# Designing a nanobody against yeast RAM2

This site on RAM2, the alpha subunit shared by yeast farnesyltransferase and geranylgeranyltransferase type I, poses a mixed chemical problem. Its helices display nonpolar side chains among acidic and basic ones, so a binder must cover greasy surface without burying unpaired charges.

Target sequence: MEEYDYSDVKPLPIETDLQDELCRIMYTEDYKRLMGLARALISLNELSPRALQLTAEIIDVAPAFYTIWNYRFNIVRHMMSESEDTVLYLNKELDWLDEVTLNNPKNYQIWSYRQSLLKLHPSPSFKRELPILKLMIDDDSKNYHVWSYRKWCCLFFSDFQHELAYASDLIETDIYNNSAWTHRMFYWVNAKDVISKVELADELQFIMDKIQLVPQNISPWTYLRGFQELFHDRLQWDSKVVDFATTFIGDVLSLPIGSPEDLPEIESSYALEFLAYHWGADPCTRDNAVKAYSLLAIKYDPIRKNLWHHKINNLN

Starting nanobody: QVQLVESGGGMVQPGGSLRLSCAASGFIFSIYAMSWVRRAPGKGPEWVSTISGEGGSTSYADSVKGRFTISRDNAKNTLYLQMNSLKPEDTALYYCARDLTTYYDSSGSEFDYWGQGTQVTVSS

Folding the sequences together gives this model.
């Protein structure tokens, strides 16, 4: 770590209201000095190696402080324009950012800053992003900020070539990982202009295979519903999907709606919800939808009974 | 600052052995695959060997299989190449390189950082 001389800099104090003062009551003297120096250098518009190092020290102790990230970006942009090798300069910054990411896995400013660096980069590479993305998803496979950044990368680079396989591998590891299911949908929405009939048939089979493994998993049922809504005009799945979903509820729809203790157990309440949604879209099957929602309210998902009653009311 | 510093080169007789080291700093060593690449006099770069970030997967060029062993110590941020049964055609400048290859990548290796190299000379 380089040590710089700031003796020519007069630290500027914080001018804040009471709420800002309360947020700072736990600050060390070192923190107050660093922040005072940063405010002074920002006011001077100093874009120097010592200012860069100062921002790194502040990020180390206060990684959520937006102003320091913005100041660091301005320093990097200025210093890279003076560098003999702009690509090497920005790659070093990305490698520094990897270290900050490891120490601050939940901080979203990191990913916004990383986007800004890639936009600035004369030769950005999606391959270069993959190691840190893999590390962060392996650590927390549901980290919303990391998934959002990966989606942004796919769009920024116009590169989806690995994303279907990646989502598949994560679903194999944890079939309940809704972030992986959502990313799979992101692939189908964005990666291709034209999706073939073979691809759609294979996708339906993938979904049905995963439902069959764990019928009471909400993620593939929600995914199936979304996939049908997005690609309905190109699908001829309606009878196949209804027949499939019906296998998880037995004959419960042929029974009278009585007390909950008179109704059988079913393999999936989400199958019943899916069928209710499907039948509610067609006036010819509306009565089936009403019955399915009633059964959800009475026995198969009574915790959400107000939602099911609302759904029934909207059908009428 | 990313740095890759090779060492352990030198002069050796045919049939001899050398162990190359590469000290890595300025990045998270354990998440990157690492490679050895060599450049013989008058030739372009030739890939020698690659090891995965966790160390569980290794690969070798046909010309060095059975003679060279790549390894890494992630606690020490160090990459190694044990070179046995050295031949005159192994004479080259040996580089440590950070390899961007991932499990899902079918397009082959891509290196974004290189060290300065360490010279290996095999002659009688």
């Amino acid at each position: 770590m380089e040590e710089y001389d700031y003796s020519d800099v007069k630290p500027l104090p914080i001018e804040t209201d009471l709420q800002d003062e309360l947020c700072r009551i736990m600050y060390t003297e070192d923190y107050k000095r660093l922040m005072g120096l940063a405010r002074a250098l920002i006011s001077l518009n100093e874009l120097s190696p010592r200012a860069l190092q100062l921002t790194a020290e502040i990020i180390d102790v206060a990684p959520a402080f937006y102003t320091i990230w913005n100041y660091r970006f301005n320093i990097v942009r200025h210093m890279m324009s003076e560098s003999e090798d702009t690509v090497l300069y920005l790659n070093k910054e990305l490698d520094w950012l990897d270290e900050v990411t490891l120490n601050n896995p939940k901080n979203y400013q990191i990913w916004s800053y990383r986007q800004s660096l890639l936009k600035l980069h004369p030769s950005p590479s999606f391959k270069r992003e993959l190691p840190i993305l893999k590390l962060m998803i392996d650590d927390d496979s549901k980290n919303y900020h990391v998934w959002s950044y990966r989606k942004w990368c796919c769009l920024f680079f116009s590169d989806f070539q690995h994303e279907l396989a990646y989502a598949s591998d994560l679903i194999e590891t944890d079939i309940y990982n809704n972030s992986a299911w959502t990313h799979r949908m992101f692939y189908w929405v964005n990666a291709k202009d034209v999706i073939s009939k073979v691809e759609l048939a294979d996708e339906l089979q993938f979904i049905m295979d995963k439902i069959q493994l764990v019928p009471q998993n909400i993620s593939p049922w929600t995914y199936l519903r979304g996939f049908q809504e997005l690609f309905h005009d190109r699908l001829q799945w309606d009878s196949k999907v209804v027949d499939f979903a019906t296998t998880f509820i037995g004959d419960v729809l042929s029974l009278p709606i009585g007390s909950p203790e008179d109704l059988p157990e079913i393999e999936s309440s989400y199958a019943l919800e899916f069928l209710a949604y499907h039948w509610g879209a067609d006036p010819c099957t509306r009565d089936n939808a009403v019955k399915a929602y009633s059964l959800l309210a009475i026995k198969y998902d009574p915790i959400r009974k107000n939602l099911w009653h609302h759904k029934i009311n909207n059908l009428n | 600052q990313v740095q890759l510093v090779e060492s352990g080169g030198g002069m050796v007789q045919p049939g001899g052995s050398l162990r190359l080291s590469c000290a890595a700093s300025g990045f998270i060593f354990s998440i990157y695959a690492m490679s050895w690449v060599r450049r013989a006099p008058g030739k372009g770069p030739e890939w020698v060997s690659t090891i995965s970030g966790e160390g569980g997967s290794t690969s070798y060029a046909d010309s060095v299989k059975g003679r060279f062993t790549i390894s890494r110590d992630n606690a020490k941020n160090t990459l190694y190449l044990q070179m046995n049964s050295l031949k005159p055609e192994d004479t080259a400048l040996y580089y440590c390189a950070r390899d961007l290859t991932t499990y899902y990548d079918s397009s082959g290796s891509e290196f974004d950082y290189w060290g300065q190299g360490t010279q290996v000379t095999v002659s009688s």

Nothing here is measured experimentally: structures and binding effects alike are computational predictions. Numbering is sequential along each chain, with no antibody scheme. Every mutation is in the nanobody, and each mutant is compared with the template, the best design so far.

## 1. Positions 54 and 101

The mutations are E to S at position 54 (CDR2) and T to E at position 101 (CDR3), neither a steady contact. The pair is predicted to be deleterious and is dropped. No reliable binding pose emerges, so contacts cannot explain why.

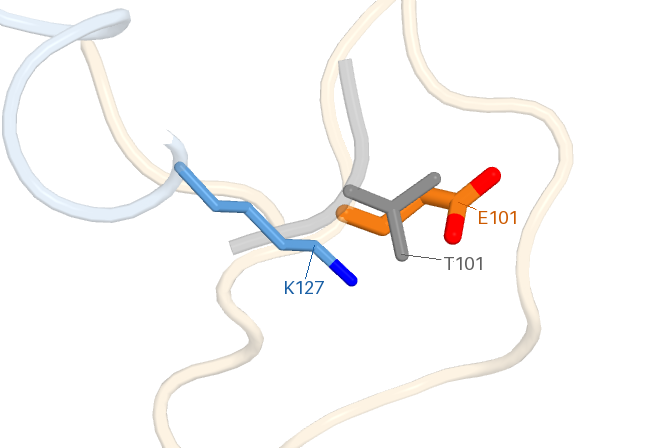
T to E at position 101 with target K127, showing the old side chain in gray, the new in orange and the target in blue. These views use one predicted model apiece and draw its polar contacts as dashes; the discussion ignores those that don't recur across predictions.

## 2. Positions 54, 101 and 102

E to S at position 54 joins T to S at position 101 and T to P at position 102 (CDR3). Only T102 has a steady partner, target L130. These mutations are expected to hurt, and the template stays. The pose is again uncertain; proline might distort the loop, but its effect is not isolated.

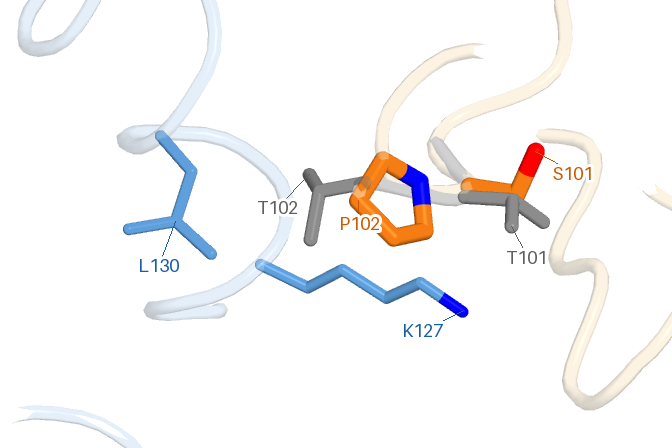
T to P at position 102 and T to S at position 101, with target K127 and L130.

## 3. Positions 54 and 104

E to S at position 54 accompanies Y to F at position 104 (CDR3). The tyrosine lies against target H162, Y166 and D169, hydrogen bonding to D169 and, through its backbone, to H162. The mutant is predicted to be deleterious and is discarded. Phenylalanine still touches H162 and Y166 but makes neither bond. The hydroxyl probably matters, though position 54 may contribute.

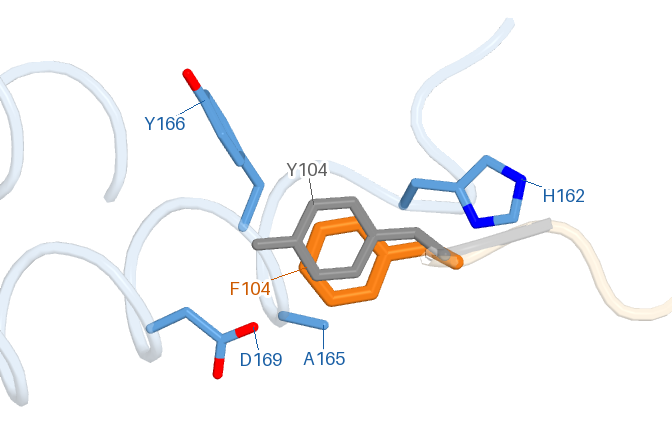
Y to F at position 104, with target H162, A165, Y166 and D169.

## 4. Positions 53 and 54

G to W at position 53 and E to S at position 54 replace CDR2 residues lacking steady contacts. The combination is expected to hurt and is not kept. Tryptophan reaches target K134, perhaps too little to repay losing glycine's flexibility or glutamate's charge.

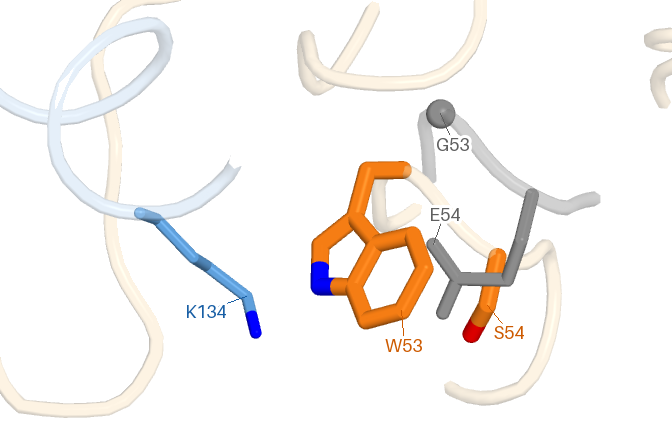
G to W at position 53 and E to S at position 54, with target K134.

## 5. Positions 53 and 54 again

At the same unengaged sites, G to Y at position 53 accompanies E to S at position 54. The predicted effect is slightly deleterious, so the template stands. Tyrosine also meets target K134. Every mutant so far shares serine at position 54, a possible common cause.

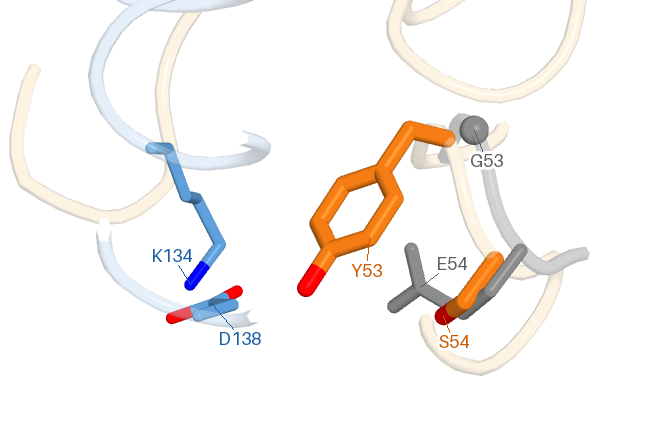
G to Y at position 53 and E to S at position 54, with target K134 and D138.

## 6. Positions 28, 52 and 109

This mutant combines I to L at position 28 (CDR1), S to R at position 52 (CDR2) and S to T at position 109 (CDR3). Only I28 steadily touches the target, at D98, E99 and L102. The set is predicted to be beneficial and becomes the template. Leucine keeps D98 and L102, while nanobody D105 gains a hydrogen bond to target H162. That indirect change may help, but no single mutation can be credited.

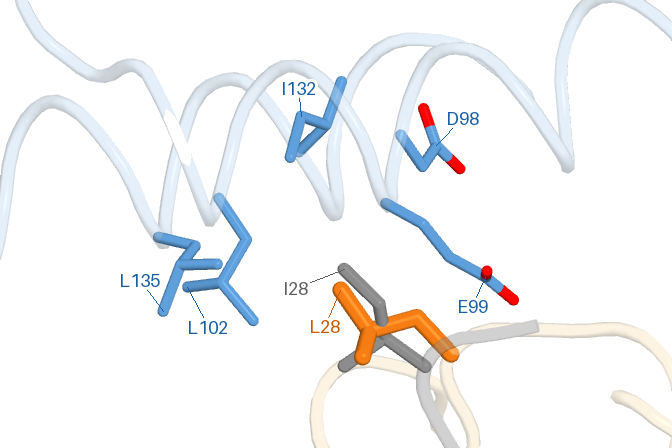
I to L at position 28, with target D98, E99, L102, I132 and L135.

## 7. Positions 32, 103 and 107

Y to W at position 32 (CDR1) comes with Y to P at position 103 and S to L at position 107 (both CDR3). Y32 hydrogen bonds to target D98 and touches P131, Y103 grazes target D169, and S107 has no steady partner in this template. The trio is expected to help greatly and is carried forward.

Tryptophan rests against target R128 and P131, the other new residues make no steady contact, and nanobody T102 leaves target L130. The broad indole plausibly suits the arginine and proline surfaces, and nanobody P103 may stiffen CDR3; their contributions cannot be separated.

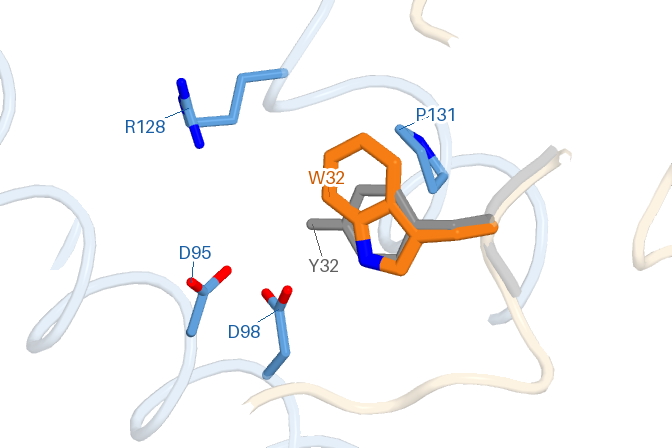
Y to W at position 32, with target D95, D98, R128 and P131.

## 8. Position 56

G to S at position 56 alters a CDR2 residue without steady contacts. It is predicted to be neutral and is not adopted. Serine likewise finds no partner, suggesting that it lies outside the interface.

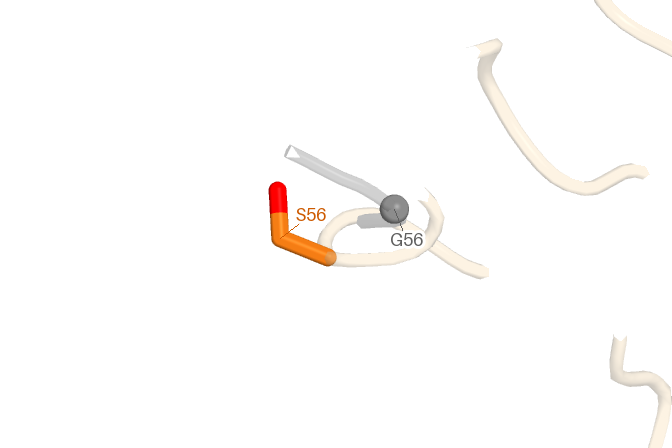
G to S at position 56, with no target residue close enough to draw.

## 9. Positions 30 and 53

S to K at position 30 (CDR1) and G to S at position 53 replace residues with no lasting contacts. No appreciable change is expected, and the template remains. Lysine reaches target L102 and nanobody I31 gains target D98, but these contacts apparently add little.

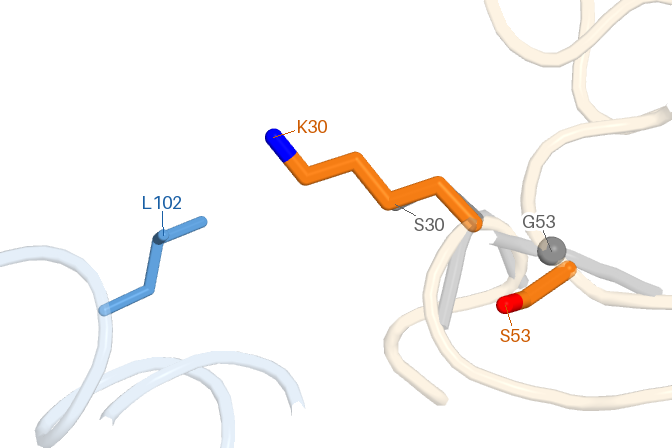
S to K at position 30 and G to S at position 53, with target L102.

## 10. Positions 30, 56 and 106

Three unengaged residues change: S to K at position 30, G to S at position 56 and S to A at position 106 (CDR3). The prediction is neutral, so none is retained. Only lysine meets the target, again at L102, where its flexible chain may offer little.

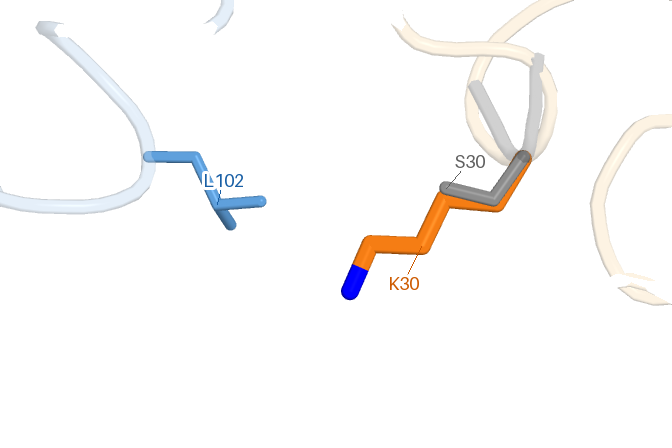
S to K at position 30, with target L102.

## 11. Positions 59 and 106

S to Y at position 59 (CDR2) accompanies S to A at position 106; neither serine has a steady partner. The pair is predicted to be neutral and is left out. Neither replacement engages the target, and nanobody T102 regains target L130 without evident benefit.

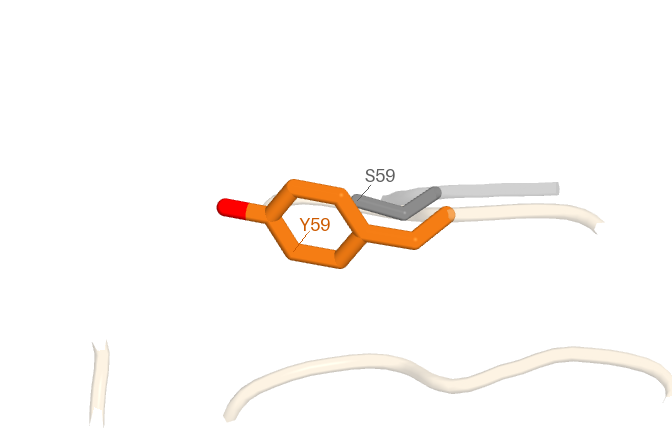
S to Y at position 59, with no target residue close enough to draw.

## 12. Positions 28 and 113

L to I at position 28 is paired with Y to N at position 113 (CDR3). The leucine touches target D98 and L102; the tyrosine only brushes target L88, N91, D95 and R128. This mutant is expected to help slightly and becomes the template. Isoleucine recovers target E99, asparagine makes no steady contact, and nanobody Y104 loses target Y166. Isoleucine may fit better, although either mutation could be responsible.

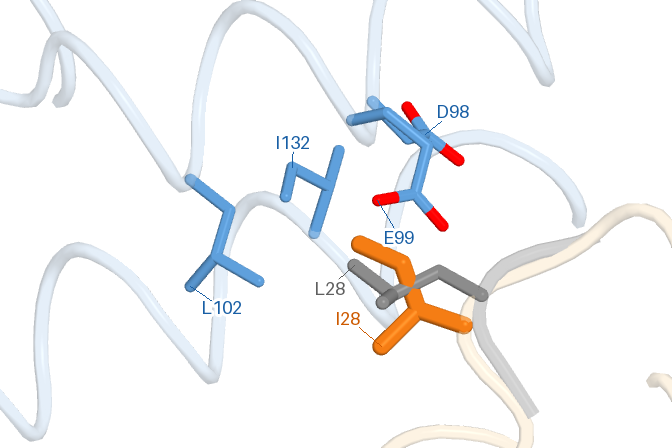
L to I at position 28, with target D98, E99, L102 and I132.

## 13. Positions 28 and 100

I to L at position 28 comes with L to Q at position 100 (CDR3). I28 contacts target D98, E99 and L102, while L100 lies against target K127 and R128. The pair is predicted to be strongly deleterious and is dropped. Position 28 loses E99, glutamine keeps only R128, and nanobody Y104 loses its packing against target D169, though nanobody T102 regains target L130. Since earlier templates tolerate L28, glutamine is the likelier cause: a polar amide may cover the hydrocarbon stems of lysine and arginine poorly.

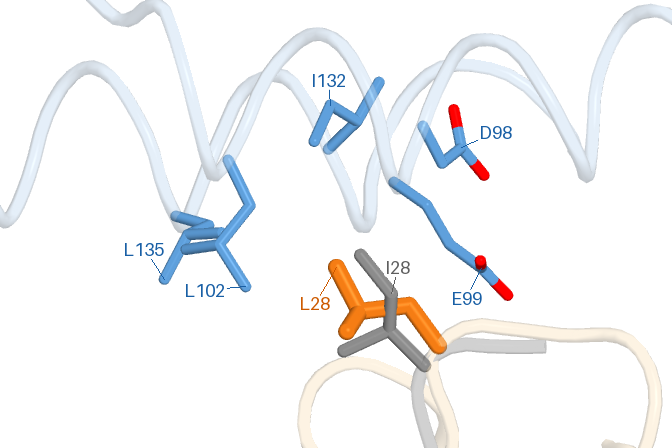
I to L at position 28, with target D98, E99, L102, I132 and L135.

## 14. Positions 32 and 54

The mutations are W to D at position 32 and E to T at position 54. The tryptophan covers target R128 and P131, and the glutamate skims target K134. They are expected to hurt greatly and are discarded. Aspartate only grazes P131, and threonine has no steady partner. Nanobody L100 and Y104 lose packing against target K127 and D169 respectively, although nanobody T102 gains a hydrogen bond to target H162. Removing the large ring probably unsettles CDR3, but position 54 may share the blame.

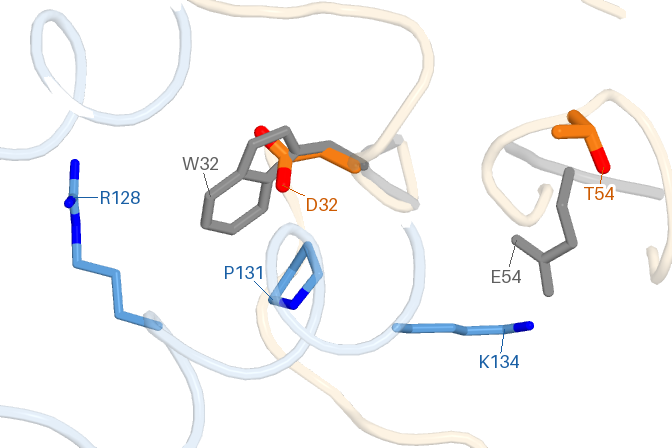
W to D at position 32 and E to T at position 54, with target R128, P131 and K134.

## What the predictions favor

Mutant 12 is the best overall, predicted to be far better than the start. It carries R52, T109, W32, P103, L107 and N113, with I28 restored.

Final sequence: QVQLVESGGGMVQPGGSLRLSCAASGFIFSIWAMSWVRRAPGKGPEWVSTIRGEGGSTSYADSVKGRFTISRDNAKNTLYLQMNSLKPEDTALYYCARDLTTPYDSLGTEFDNWGQGTQVTVSS

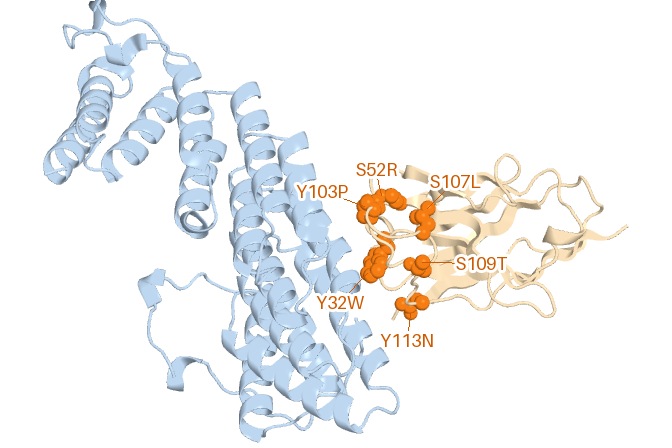
The final complex, with the target pale blue, the nanobody pale orange and side chains differing from the start as orange spheres.

The predictions favor a nonpolar center: branched side chains at positions 28 and 31 against target L102, P131, I132 and L135, a large aromatic at 32 over target R128 and P131, and leucine at 100. Tyrosine at 104 supplies a hydrogen bond to target D169.

Modelled salt bridges surround this center, though no mutant tests them: nanobody D105 and E110 with target K127, nanobody D112 with target R128, and nanobody R98 with target D95.

The combined mutants suggest avoiding aspartate at 32, glutamine at 100, phenylalanine at 104 and replacement of nanobody E54. Extra contacts from positions 30 and 53 bring no predicted gain in the combinations tried.